# Fitting a minibinder to flavodoxin

The starting design is a 63-residue, three-helix minibinder modelled against flavodoxin from Faecalibacillus. Every structure and binding outcome here comes from computation rather than measurement.

Target sequence: MLIYFSQTGNTQLLAQAIKKNVENSDIIYVGFWTDKGNASKEALDYLKTLHHQKIFLFGTAGFGKSDNYFKKIIDKVKESIDESNEVIGSFMCQGKMPETVLQRYLKLKEGNHAPDNINLLIDNYYEALKHPNNDDIENLKKAIA

Starting design: SELYEGKTPIERMEAFMNWMFKYSVMEYDSMMFLVHVGGFTEAEAEELEAIYYRVKAEAEAAQ

In silico complex, binder last:
């Protein structure tokens, strides 16, 4: 079974790519987007209703370049999953960030209070625009195989 | 910037966190990215994460 929660289409793109592979499975494939280090409230509320299921988690975040960051998100989401369930696997990739985020970073950079590493955020914004991509989809398909 | 003058990298991040909560210019996820991707060791990143929650709590208590 496939269910997903998507804000701006990033997670929807991943879900549509795997739909035919997973729609008739007894594994519950749950797609989410990341806000403040966790899945959305709607996604977490759905996960809390699940009992005695096999679950595969897949998600998108605007921030990448850290497998540790992705792992922290997955671990946080798992806190909403009852112990009767088995999380059999997970997958994370970047997704596109809104232009308003970039404008905020650029405005901060123009001021006197930008942190030393502000360019890492700007660089990440442009990297995130390249995602989700065909390599992400291929890697997700491998993770569910 | 005078905010960061004479500070270590950890102290500069703490100063930025304090400034951010006063003016609300950066989100949680952006801050955690800087902490975990910004050239800090794992031990330093854990310290900064703890500092973030302390600064956040102090800022909320002052509201």

On the binder's first helix, Phe16 and Trp19 lie against the target's Leu108 and the loop carrying His113 and Pro115. Its second helix crosses target Phe63, with binder Asp29 reaching toward target Lys36 and Gly37, and binder Phe33 and Leu34 meeting target Leu121. Each variant is built on the best design so far, called the baseline, and compared with it.

## The first helix and its flanking loops

Does W19F bring about stronger predicted binding than that of the starting design?

Result: Yes, much stronger binding is predicted, and W19F enters the baseline. On the first helix, Trp19 rests against target Leu108 and His113. The smaller Phe19 keeps both and adds target Ala114 and Pro115. The binder shifts, bringing its Leu3 to target Pro115 and its Tyr4 and Phe16 to target Asn117, while its Arg12 loses a salt bridge to target Asp116. The smaller ring probably lets the helix settle more snugly against this loop.

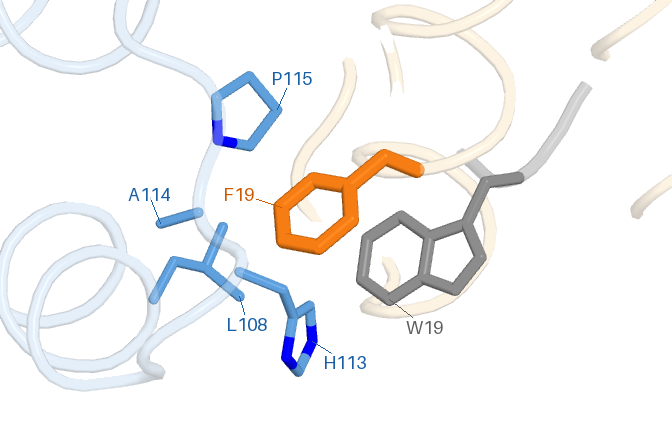
W19F beside target Leu108, His113, Ala114 and Pro115, with the old side chain gray, the new one orange and target residues blue. In every panel, a dashed line is a polar contact in that particular model; the text counts only contacts that most of the models share.

What does V25D do to predicted affinity for the target?

Result: It reduces it sharply, and the baseline stands. Val25, in the loop after the binder's first helix, lies against target Arg104 and Leu108. Asp25 only grazes the arginine, and the binder moves, losing contacts as far away as its own Leu3 and Tyr4. The short carboxylate seems to give up nonpolar packing without earning a salt bridge.

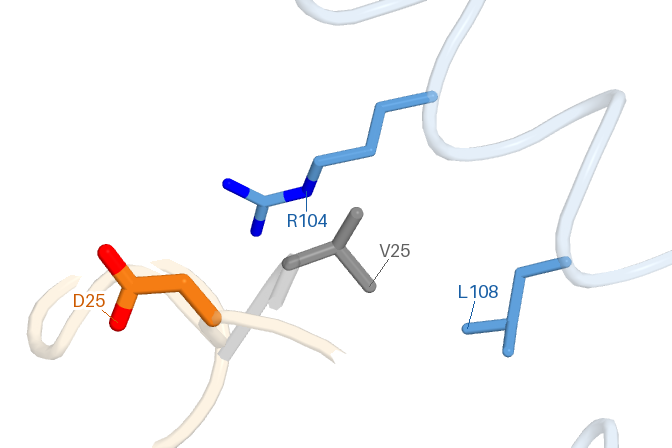
V25D with target Arg104 and Leu108.

If Y4E went into the binder, would the modelled complex be more or less stable?

Result: About equally stable in the model, so Tyr4 stays. In the binder's opening loop, the tyrosine touches target Pro115 and hydrogen-bonds to Asn117. Glu4 does neither and sits near the like charge of target Asp116. That this costs so little suggests the tyrosine's contacts are dispensable.

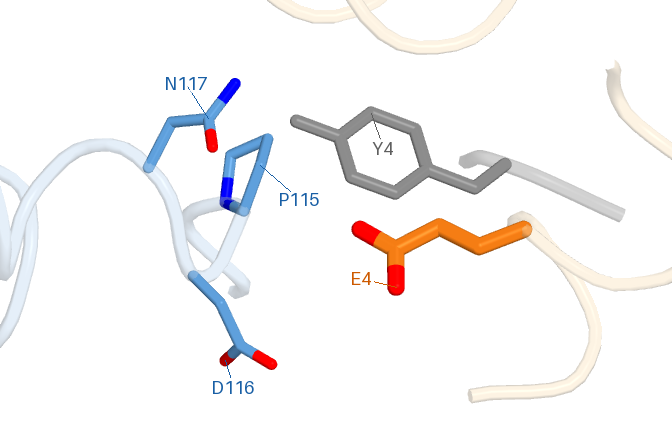
Y4E with target Pro115, Asp116 and Asn117.

## The second helix and its surroundings

Would L34E make the binder better?

Result: Probably not; it looks worse in the prediction and is dropped. Leu34, on the second helix, nestles against target Asn117, Leu120 and Leu121. Glu34 keeps these neighbours and adds a hydrogen bond to Asn117. The likely cost is stripping water from a charged group beside the leucines, which that bond may not repay.

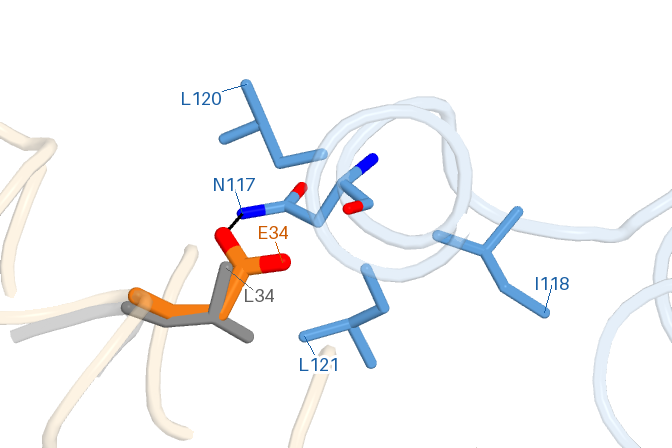
L34E with target Asn117, Ile118, Leu120 and Leu121.

Does S30P give stronger predicted binding than the baseline?

Result: No, predicted binding weakens greatly, and Ser30 stays. The serine sits early in the second helix against target Phe63 and Leu121; with proline, the binder cannot be placed reliably. Proline restricts the backbone and lacks an amide hydrogen, so it may distort this stretch of helix.

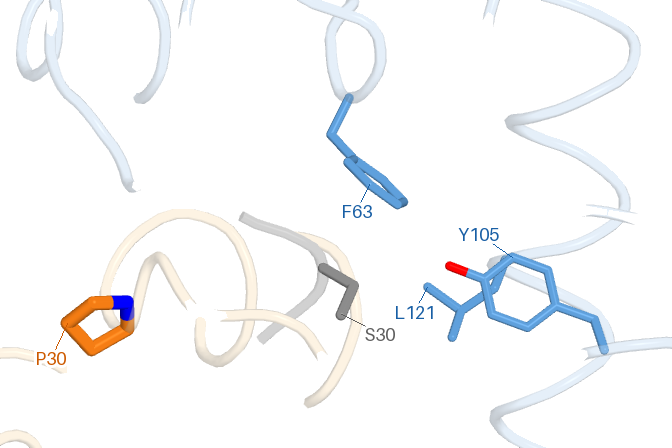
S30P, laid onto the earlier design's pose, with target Phe63, Tyr105 and Leu121.

What does Y23V+F33S do to the expected affinity?

Result: Expected affinity falls steeply, and neither edit is kept. In the baseline, Tyr23 on the first helix touches target Leu108, and Phe33 on the second meets target Phe63, Leu121 and Asn124. The variant finds no dependable position on the target. Lost aromatic surface is a plausible cause, though the edits cannot be judged separately.

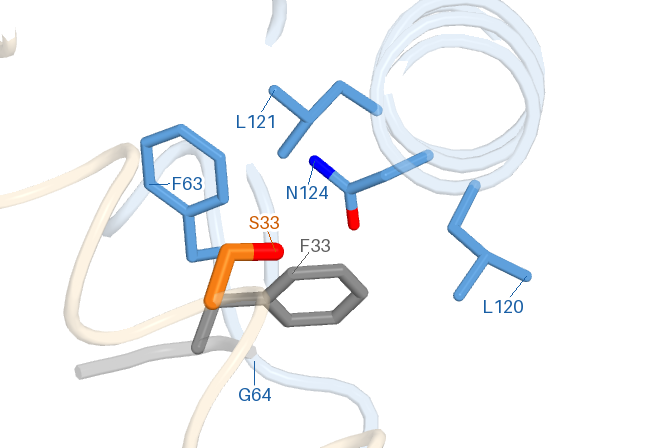
F33S with target Phe63, Gly64, Leu120, Leu121 and Asn124.

With D29V in the binder, would the predicted complex be more or less stable?

Result: Far less stable, by prediction, so Asp29 remains. Near the start of the second helix, it hydrogen-bonds to the backbone of target Lys36 and Gly37 and to Tyr69, despite the nearby negative charge of target Asp35. Valine retains only the contact with target Phe63, and the binder shifts. Those polar bonds probably help hold the helix in place.

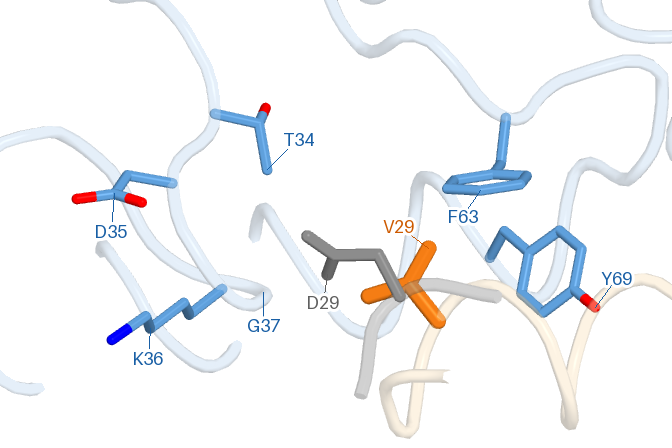
D29V with target Asp35, Lys36, Gly37, Phe63 and Tyr69.

Would E42Y improve the binder?

Result: Probably not; the prediction is much worse, and the edit is discarded. Glu42, on the binder's third helix, has no consistent contact with the target, yet with tyrosine the binder's placement becomes uncertain. The contacts do not explain this.

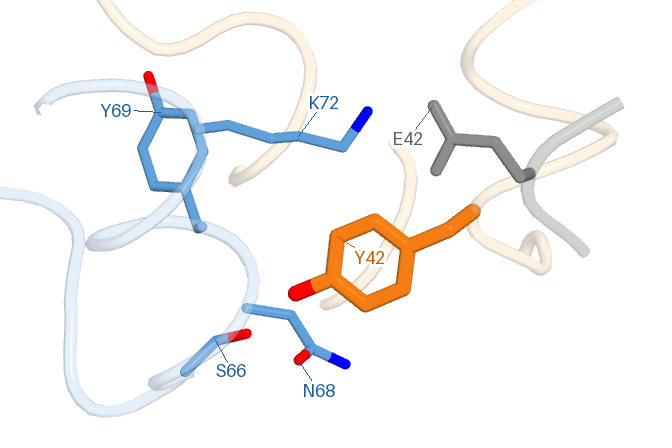
E42Y, laid onto the earlier design's pose, with target Ser66, Asn68, Tyr69 and Lys72.

Does D29N strengthen binding in the model?

Result: No, modelled binding weakens, and the baseline holds. Asparagine has nearly the shape of binder Asp29 but no charge. It keeps the backbone bond to target Gly37 and the contact with Phe63, while losing the bonds to Lys36 and Tyr69. This site seems to prefer a carboxylate, whose oxygens both accept hydrogen bonds, to an amide.

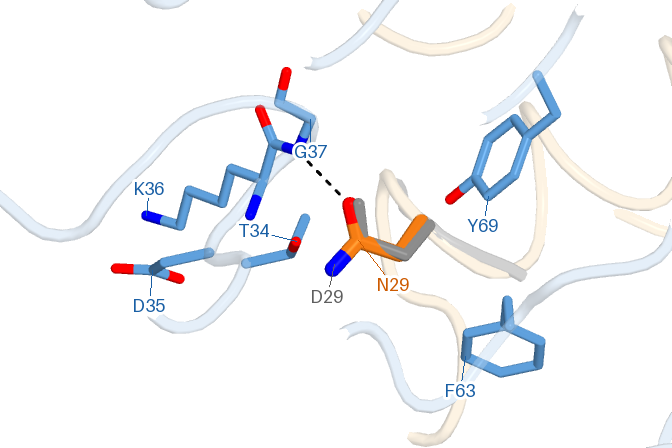
D29N with target Asp35, Lys36, Gly37, Phe63 and Tyr69.

What does S30H do to computed affinity?

Result: It lowers it, so the edit is left out. Like the serine, binder His30 touches target Phe63 and Leu121, and it adds packing and a hydrogen bond with Tyr105. Elsewhere, binder Tyr28 leaves target Lys36, and binder His36 trades target Asn68 for Ser66. The ring may gain its contacts at its neighbours' expense.

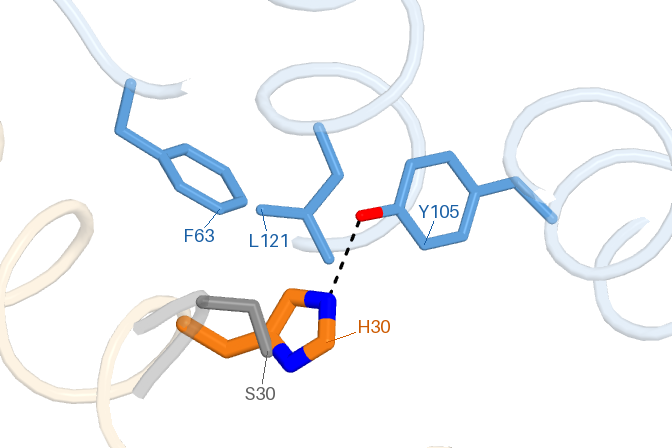
S30H with target Phe63, Tyr105 and Leu121.

If L34M went in, would the computed complex be more or less stable?

Result: Computed stability is about the same, and binder Leu34 stays. Methionine meets the same target residues, Asn117, Leu120 and Leu121. Set beside the glutamate variant, this suggests that nonpolar character matters more here than exact shape.

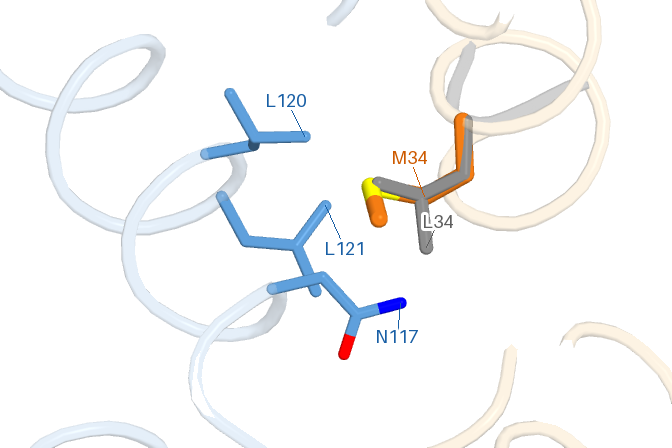
L34M with target Asn117, Leu120 and Leu121.

## Around target Arg104 and Phe63

Would V25H make a better binder?

Result: Probably, yes; the prediction improves, and V25H joins the baseline. Binder Val25 touches target Arg104 and Leu108, whereas His25 concentrates on Arg104, lying against it and hydrogen-bonding through both side chain and backbone. Neighbouring binder Ser24 also bonds to that arginine and picks up target Leu108 as binder Phe19 lets it go. A polar, largely neutral ring appears to organize this loop in a way aspartate does not.

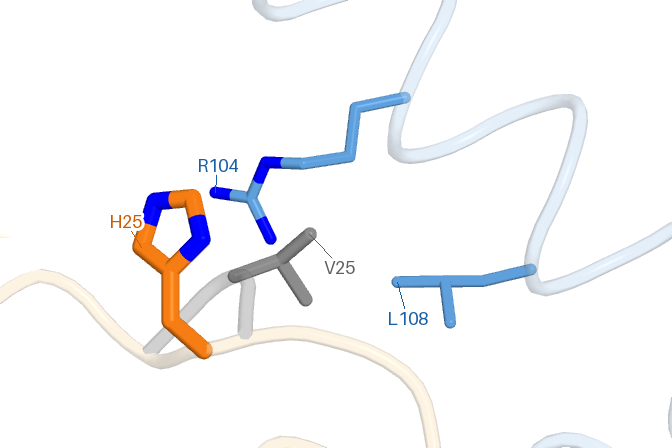
V25H with target Arg104 and Leu108.

Does F16L+F33L lead to stronger predicted binding?

Result: No, weaker binding is predicted, and both phenylalanines stay. On the first helix, Leu16 keeps target Pro115, Asn117 and Ile118. On the second, Leu33 keeps target Phe63 and Asn124 and swaps Gly64 for Lys65. Both lose target Leu121, so leucine may lack the necessary reach, although either edit could account for the decline.

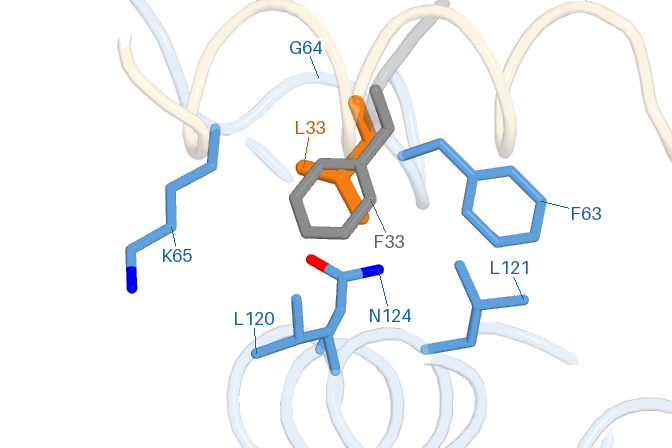
F33L with target Phe63, Gly64, Lys65, Leu121 and Asn124.

What does S30E+H36D do to predicted affinity?

Result: It raises it, and both second-helix edits pass into the baseline. Glu30 keeps the serine's contacts with target Phe63 and Leu121, hydrogen-bonds to Tyr105 and forms a salt bridge with Arg104, while binder His25 loses its side-chain bond to that arginine. Binder His36 lies against target Asn68, Tyr69 and Lys72; Asp36 instead bonds to the side chain and backbone of target Ser66. Either set of new polar contacts could explain the gain, since neither edit is tested alone.

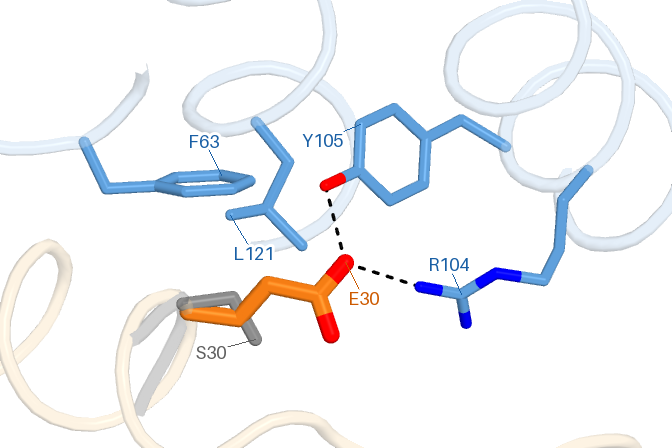
S30E with target Phe63, Arg104, Tyr105 and Leu121.

## Around target Tyr69 and Lys36

If the binder carried M32Q, would the modelled complex be more or less stable?

Result: About equally stable as modelled, so Met32 is retained. This second-helix residue rests on target Tyr69 and Lys72. Glutamine does too, adding a hydrogen bond to the lysine. Such a bond may gain little because water can satisfy the same groups.

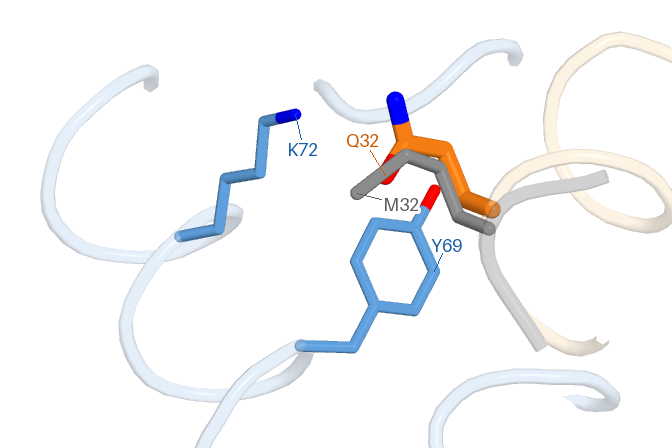
M32Q with target Tyr69 and Lys72.

Would M20R+D29Y make the binder better?

Result: Probably not; it looks far worse in the model, and both edits are dropped. On the first helix, Arg20 touches target Leu108 just as methionine does. Binder Tyr29 leans on target Phe63 and Tyr69 but forfeits the aspartate's hydrogen bonds, and binder Ser24 and His25 lose their bonds to target Arg104. These losses are a plausible cause, but the added positive charge may contribute too.

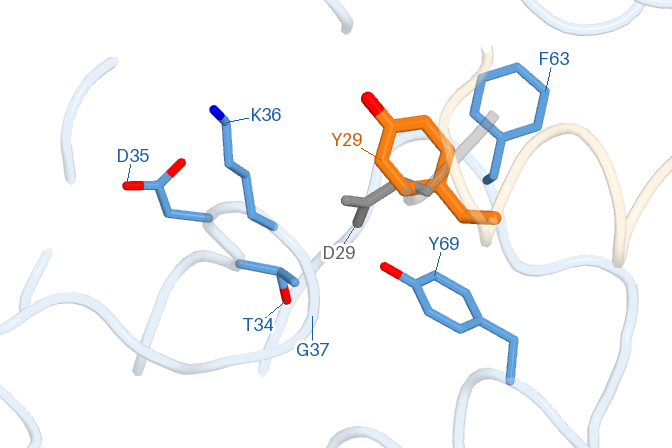
D29Y with target Asp35, Lys36, Gly37, Phe63 and Tyr69.

Does D29W+D36T bring stronger predicted binding than the baseline?

Result: No; predicted binding roughly matches it, and the baseline is unchanged. Both binder aspartates' hydrogen bonds disappear. Trp29 reaches a different patch, target Gly62 and Met97, while binder Thr36 and Met32 come against target Phe63. New packing may offset the lost bonds, so Asp29 is replaceable in at least this pairing.

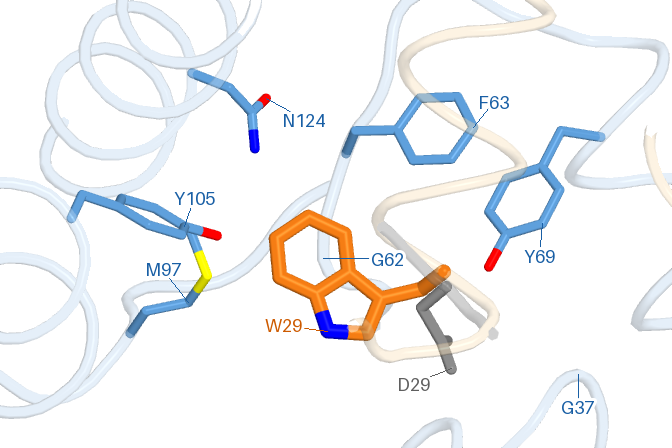
D29W with target Gly37, Gly62, Phe63, Tyr69 and Met97.

## The binder's loops at the rim

What does E27K do to modelled affinity?

Result: It leaves it about where it is, and Glu27 stays. Just before the binder's second helix, the glutamate forms a salt bridge with target Lys36. Lysine loses this and only brushes target Phe63 and Arg104. Tolerance of a charge reversal suggests the bridge contributes little.

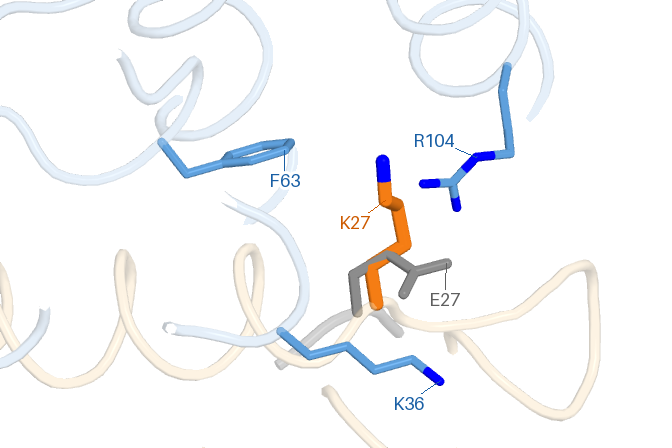
E27K with target Lys36, Phe63 and Arg104.

If L3K went into the binder, would the predicted complex be more or less stable?

Result: About equally stable in the prediction, and the edit is not adopted. Leu3, in the binder's opening loop, sits on target Pro115. Lysine merely skims target His113, Ala114 and Pro115, and binder Tyr4 loses hold of target Asn117. As with Y4E, this loop seems to bear little load.

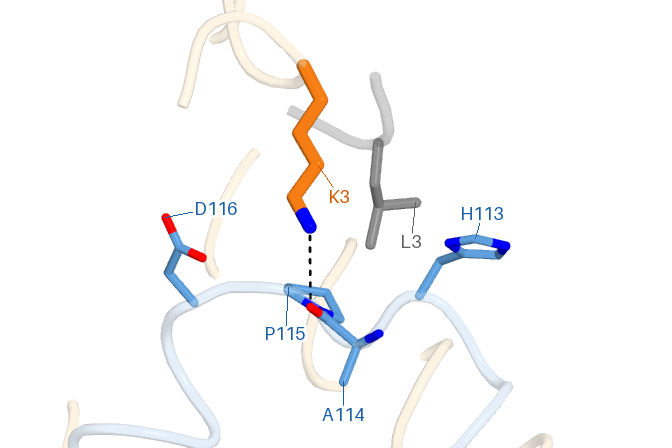
L3K, with the old binder laid onto the new pose, beside target His113, Ala114, Pro115 and Asp116.

## The whole interface

The best design is W19F+V25H+S30E+H36D. Its interface is modelled with confidence, and it is predicted to bind far better than the start.

Final design: SELYEGKTPIERMEAFMNFMFKYSHMEYDEMMFLVDVGGFTEAEAEELEAIYYRVKAEAEAAQ

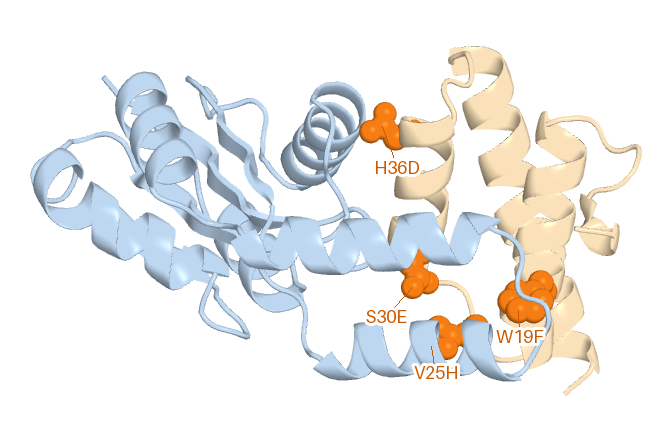
The final complex, with the target pale blue, the binder pale orange and side chains that differ from the start as orange spheres.

The predictions favor nonpolar cover for the target surface running from Leu108 and Pro115 to Leu121 and Phe63. On the binder, that means phenylalanine rather than tryptophan at 19, leucine or methionine at 34, and retained aromatics at 16, 23 and 33, though those three are tested only in paired edits.

Around that core, they favor well-placed polar groups. Binder His25 engages target Arg104, and binder Glu30 and Asp36, favored as a pair, reach target Arg104, Tyr105 and Ser66. Binder Asp29 suits the target backbone at Lys36 and Gry37, with Trp29 plus Thr36 a comparable alternative. Binder positions 3, 4, 27 and 32 tolerate the edits tried, without benefit.

The predictions favor avoiding aspartate at binder position 25, valine or asparagine at 29, proline or histidine at 30, glutamate at 34, tyrosine at 42, and Arg20 combined with Tyr29.